The starting design was a 78-residue minibinder modelled against a DUF5606 domain-containing protein from Chitinophagaceae. All outcomes below are predictions drawn from computed structures of the complex, and nothing was measured.

Target sequence: MVYSKLISITGLPGLFEMVGSKTDGAIVRSLEDKTTKFVSSRVHNFSHLESIEVYTVRENVNLVEVFQAMDKSKEKVPAENDAKAVKAYFEKVYADMDFDRVYASDMKKMVKWFNILKANAVELKLSEEETEENEG

Starting design: MRINFARIFRYYIRKFERLYRRGGRRRGFGEIVFFLYLLIRNNRFFNEFRDELLRFRNDIRAVIRFLRRFEREAERQQ

Backbone model:
Amino acid sequence: MVYSKLISITGLPGLFEMVGSKTDGAIVRSLEDKTTKFVSSRVHNFSHLESIEVYTVRENVNLVEVFQAMDKSKEKVPAENDAKAVKAYFEKVYADMDFDRVYASDMKKMVKWFNILKANAVELKLSEEETEENEG
Amino acid sequence: MRINFARIFRYYIRKFERLYRRGGRRRGFGEIVFFLYLLIRNNRFFNEFRDELLRFRNDIRAVIRFLRRFEREAERQQ
Repeated sequence: MVYSKLISITGLPGLFEMVGSKTDGAIVRSLEDKTTKFVSSRVHNFSHLESIEVYTVRENVNLVEVFQAMDKSKEKVPAENDAKAVKAYFEKVYADMDFDRVYASDMKKMVKWFNILKANAVELKLSEEETEENEG
Repeated sequence: MRINFARIFRYYIRKFERLYRRGGRRRGFGEIVFFLYLLIRNNRFFNEFRDELLRFRNDIRAVIRFLRRFEREAERQQ
């Protein structure tokens, strides 16, 4: 499973891979439960995980850098539904984050996605760090 | 959080370049275009992308060329 192939879908929790197309949508595979399903583009928006950036008090950073910091940190990852604990966690783990522009809902997603990525042993790296052989 | 569209275009340029080099212009081309379409459909690039495809559909080199232009335009917005 390769980080660069992953997407998020509005209204659906977790992370997905697009594995096929149909009229007005995509067939996706959930990383969380490995099921496949059709997702309508009329109702849902699709976002490329590798292309997501996080606001900081300096330059924006790629989301993968936040995941890398979480992976290196010895701080215990909090429950995603505990908004106060989640914010306190990121204040310790990624202090440059712009908490005025990064919302509680964004941080909740980061925790949930991080747990899914770890559960699936996804390498936390961008596609330009991959060879053609290892792209897939 | 925000979307870096230049990164989307770079990722897909590499996919189309690989497809072109392997002689598989028609194999998988339409599906890759459709996936890209889904990722940009709520952005200003969508209409321009659709218009370019109407002109040059199934021409991988043409797609790569206008994606490189889109990448440069997206980078200017940083």

The binder's N-terminal loop formed backbone hydrogen bonds with target S51 and E53, and its M1 lay against target I52, D106, M110 and W113. Helix 1 presented arginines to target glutamates, while helix 2 covered the strands bearing target M18, G20 and F46. This design was the first baseline, and each variant was built on and compared with the current baseline.

## Variant 1

I3A/R21F changed a loop isoleucine that grazed target S47, S51 and I52, and a helix 1 arginine paired with target E132. Predicted binding was much weaker. A3 only brushed target S51, and F21 found no stable partner. The isoleucine may have supported the binding loop, although the two edits were not separated.

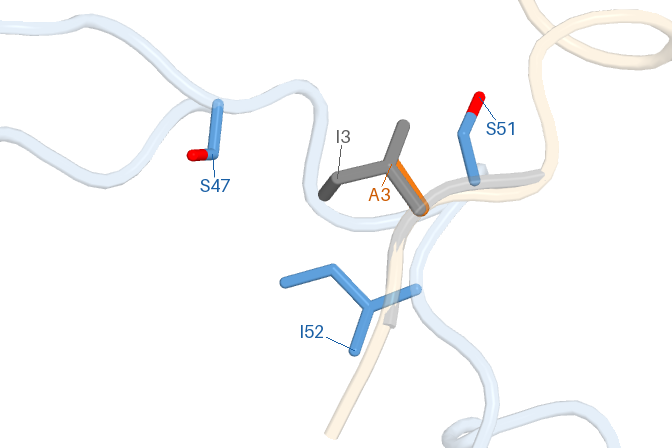
I3A near target S47, S51 and I52, with the old side chain gray, the new one orange and target residues blue. These views use one predicted model apiece and draw its polar contacts as dashes; the text follows the consensus of the predictions, so the two can differ.

## Variant 2

N4S/Y11V replaced an asparagine hydrogen-bonded to target S51 and E53, and a helix 1 tyrosine resting on target S4, H48 and S127. The calculation disfavored the pair. The serine kept the backbone bond to target S51 but lost the bond to E53, and valine reached only target H48. Both side chains were probably too short.

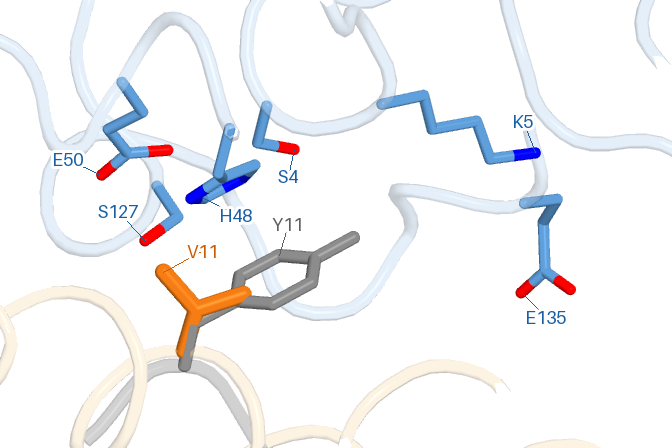
Y11V with target S4, H48 and S127.

## Variant 3

L38R/R41Q altered helix 2, where leucine contacted target F46 and arginine bonded to the backbone of target S41. The edits were expected to reduce affinity sharply. R38 bonded to the backbone of target T23 instead, and Q41 made no lasting contact. A polar bond apparently could not replace the lost hydrophobic contact and arginine anchor.

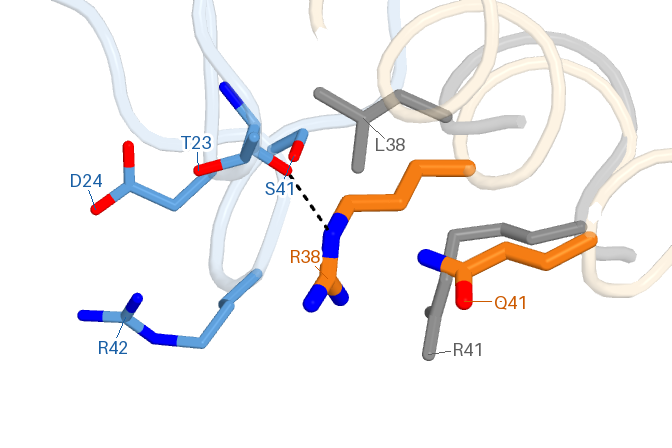
L38R/R41Q near target T23 and S41, with the old binder overlaid on the new pose.

## Variant 4

I3T/R18L changed the lightly touching loop isoleucine and a helix 1 arginine paired with target E132 and E135. This variant ranked lower. T3 skimmed target S47 and S51, while L18 had no steady partner. Leucine cannot pair with glutamate, but the smaller, more polar residue at position 3 could equally have been responsible.

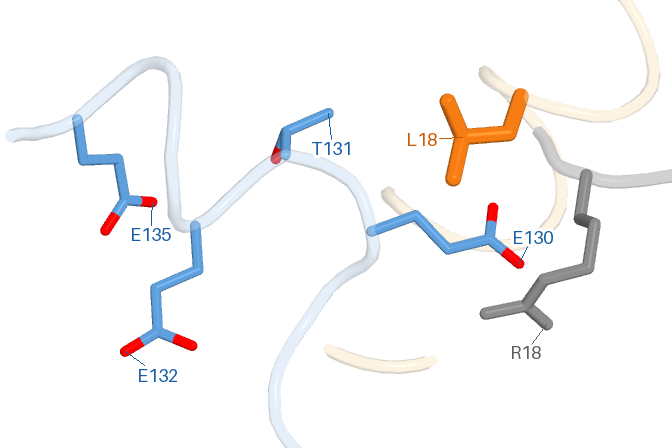
R18L with target E132 and E135.

## Variant 5

R2A/R22K replaced arginines that formed salt bridges with target E53 and E132, respectively. Predicted binding was essentially unchanged. Both bridges disappeared, as did that of binder R21, but A2 retained the backbone bond to target E53 and contact with Y55. These charge pairs therefore seemed dispensable.

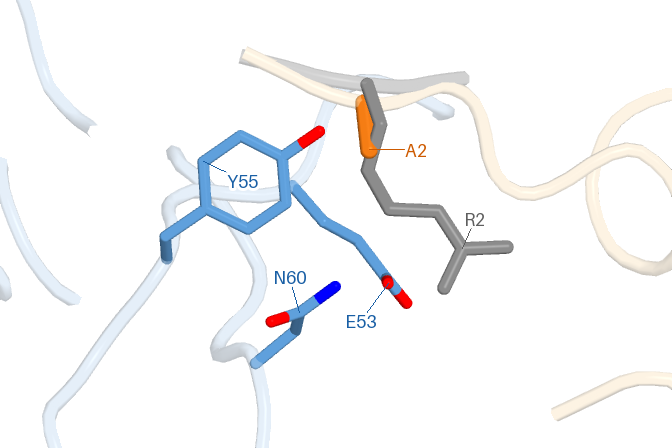
R2A with target E53 and Y55.

## Variant 6

R7K/F34I changed a helix 1 arginine bridging target E50 and E128, and a helix 2 phenylalanine lying on target S21 and G25. The calculation strongly disfavored it. The binder shifted, leaving K7 without salt bridges and I34 against target S21, K22 and T23. Lysine preserves the charge, so losing the flat ring over the glycine was a plausible cause.

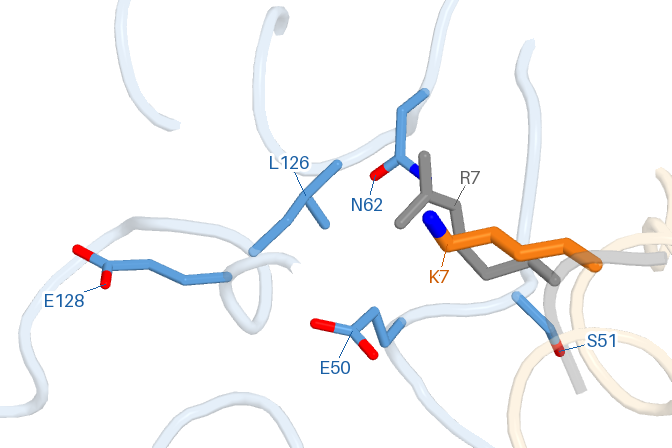
R7K with target E50, N62, L126 and E128.

## Variant 7

I3N/R18Y revisited the isoleucine beside target S47 and S51 and the arginine facing target E132 and E135. It ranked far lower. N3 hydrogen-bonded to both serines, but binder I8 lost its backbone bond to target S51, and Y18 formed no salt bridges. The new bonds may have come at the cost of the loop's fit.

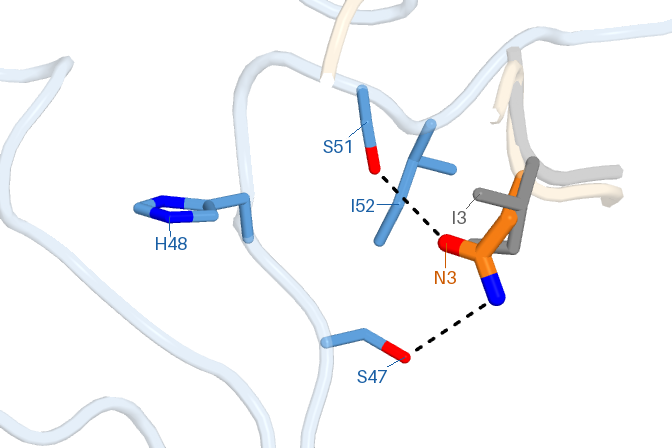
I3N with target S47, H48, S51 and I52.

## Variant 8

R14N/F35Q replaced a helix 1 arginine bonded to target S127 and a helix 2 phenylalanine covering target M18 and G20. The pair was expected to hurt. N14 had no stable contact, and Q35 kept only target M18. A flexible amide probably suited this surface less well than a ring.

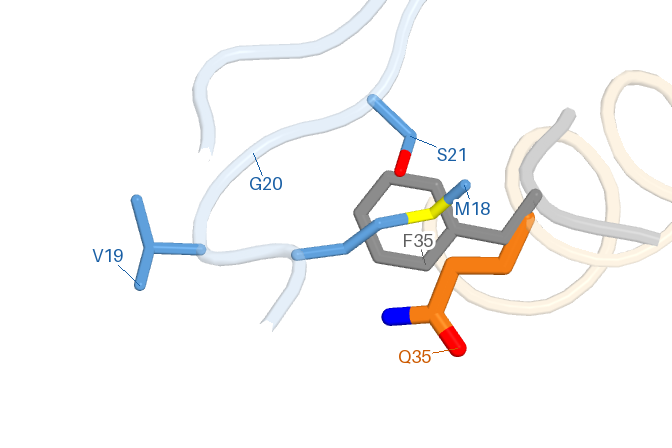
F35Q with target M18, G20 and S21.

## Variant 9

Y11H/R14S changed the tyrosine on target S4, H48 and S127 and the arginine bonded to target S127. Predicted binding was far weaker. Both replacements barely reached the target, and the backbone bond from binder I8 to target S51 was lost. This face of helix 1 appeared to need long side chains.

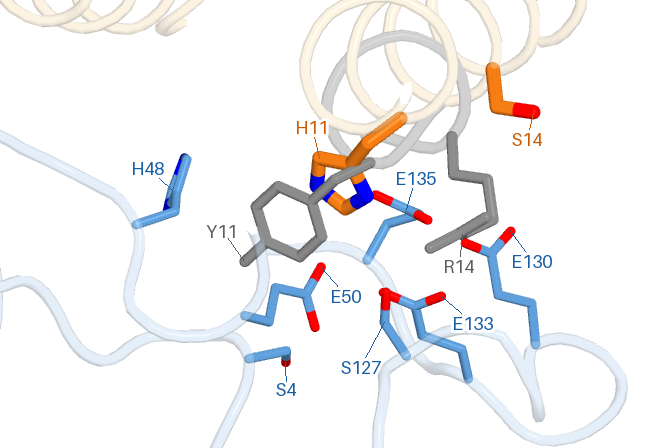
Y11H/R14S with target S4, H48, E50, S127 and E130.

## Variant 10

R18Y/L39F replaced the arginine paired with target E132 and E135, and a helix 2 leucine nestled against target M18, F46, S47 and H48. The calculation disfavored this combination. Y18 rested on target E135 without a charge pair. F39 additionally reached target I7, but binder I8 lost its bond to target S51, suggesting that extra bulk disturbed the fit.

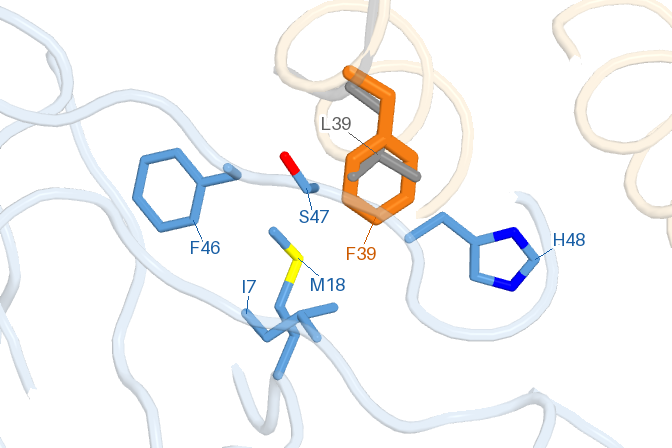
L39F with target I7, M18, F46, S47 and H48.

## Variant 11

I8L/R25S changed a helix 1 isoleucine touching target H48 and S51, and a loop arginine with no steady target contact. Predicted binding was stronger, and both edits entered the baseline. L8 kept the contact with target H48 and the backbone bond to S51, while binder S25 stayed unengaged. The contacts did not explain the gain, though leucine's greater helix propensity may have contributed.

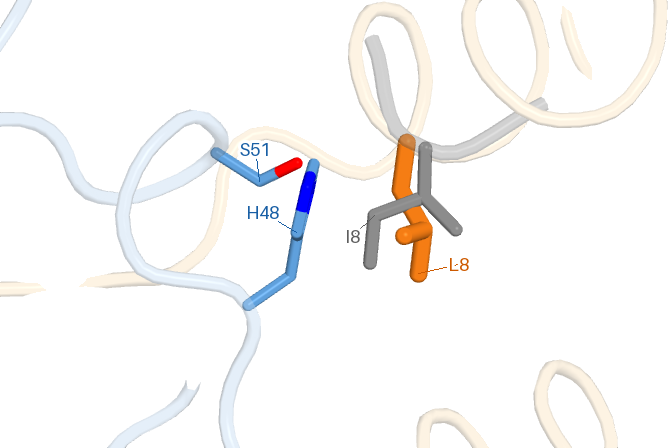
I8L with target H48 and S51.

## Variant 12

L19A/F35A trimmed a helix 1 leucine with no regular target partner and the phenylalanine over target M18 and G20. It ranked below the new baseline. A19 remained out of contact, and A35 only grazed target M18 and S21. Lost coverage of the strand was the likelier cause, though L19 may have supported the binder's fold.

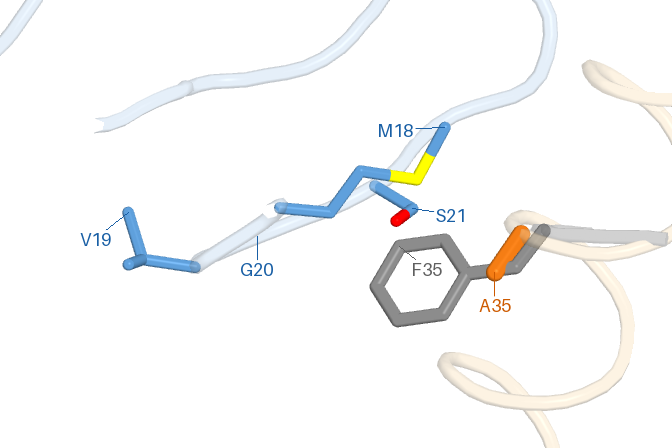
F35A with target M18, G20 and S21.

## Variant 13

R18E/F35Y changed an arginine that now only brushed target E133, and the phenylalanine on target M18 and G20. The ranking was about level, and the baseline stood. E18 made no steady contact, while Y35 lay on target M18 and bonded to the backbone of G20. Keeping a ring seemed sufficient, and positive charge at position 18 appeared unnecessary here.

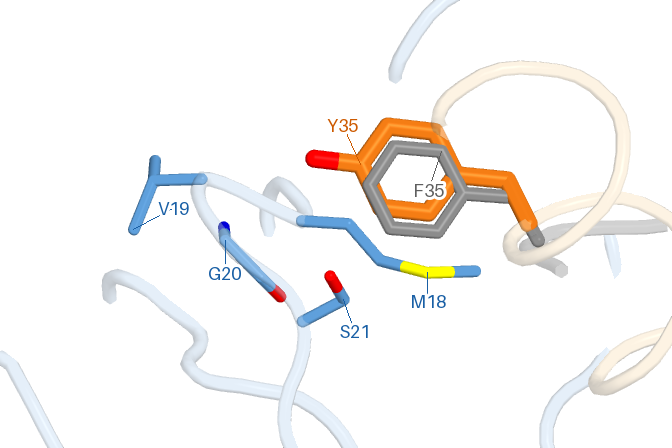
F35Y with target M18, G20 and S21.

## Variant 14

F35N/L38E replaced the helix 2 residues covering target M18 and G20, and target F46, respectively. The edits were expected to reduce affinity. Both replacements retained some packing and gained hydrogen bonds, N35 to target S21 and E38 to target S41. The cost of removing water from these polar groups probably outweighed the new bonds.

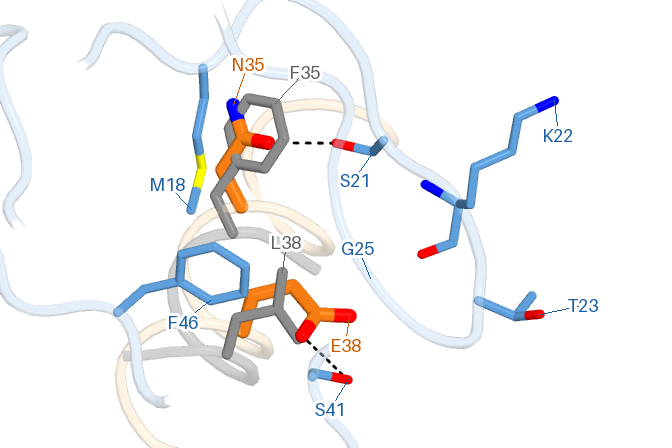
F35N/L38E with target M18, S21, G25, S41 and F46.

## Variant 15

R7K/F35H changed the arginine bridging target E50 and E128 and the phenylalanine over target M18 and G20. Predicted binding was comparable, so the baseline was retained. K7 held both salt bridges, and H35 rested on target M18. Charge and ring shape apparently sufficed. This pointed toward F34I as the problem in variant 6, although the baselines differed.

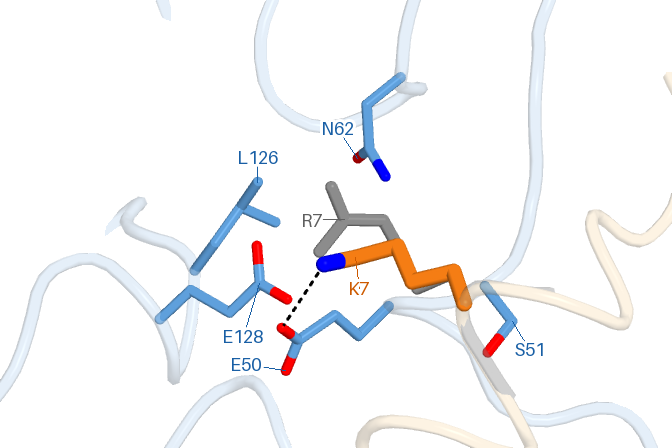
R7K with target E50, L126 and E128.

## Variant 16

F34Y/Y37T altered the phenylalanine on target S21 and G25 and a helix 2 tyrosine with no steady target contact. The pair was expected to enhance affinity and was carried forward. Y34 preserved the packing and added hydrogen bonds to the backbone of target K22 and G25, while T37 stayed clear. Binder R14 also gained a salt bridge with target E128. The added hydroxyl was the likely benefit, though it was not tested alone.

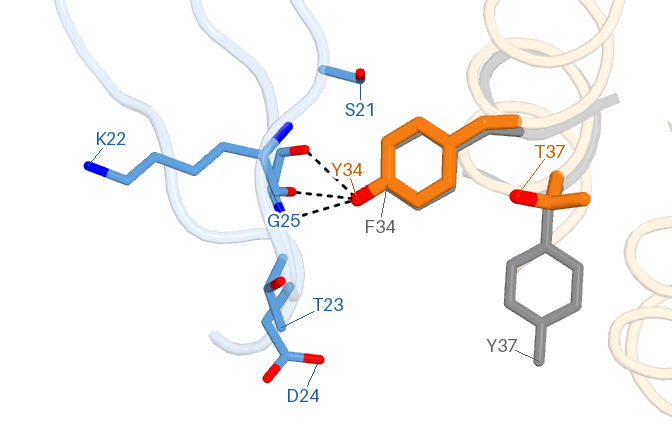
F34Y/Y37T with target S21, K22, T23, D24 and G25.

## Final design and target preferences

The best design carried I8L/R25S/F34Y/Y37T. Its predicted binding was much stronger than that of the starting design, and its interface was modelled with confidence.

Final sequence: MRINFARLFRYYIRKFERLYRRGGSRRGFGEIVYFLTLLIRNNRFFNEFRDELLRFRNDIRAVIRFLRRFEREAERQQ

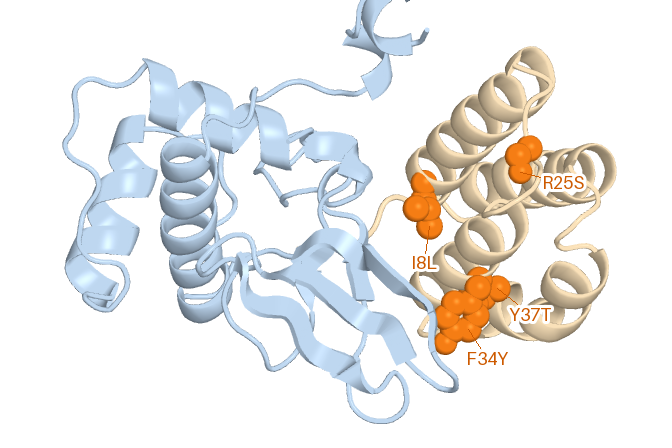
The final complex, with the target pale blue, the binder pale orange and side chains that differ from the start as orange spheres.

All edits were tested in pairs, so preferences at single positions remained inferences. On binder helix 2, the predictions favored tyrosine at 34 to cover target S21 and G25 and bond to the nearby backbone, a ring at 35 over target M18, and leucines at 38 and 39 against target F46. On helix 1, they favored a positive charge at 7 for target E50 and E128, leucine at 8 and tyrosine at 11 beside target H48, and arginine at 14 reaching target S127.

The favored designs also kept binder M1 against target M110 and W113, isoleucine at 3, arginine at 41, and the backbone bonds to target S51 and E53. Salt bridges from binder positions 2, 18, 21 and 22 appeared optional. The predictions argued against shortening 3 or 11, removing the ring at 34 or 35, placing a charge at 38, or enlarging 39, even when the replacement made new contacts.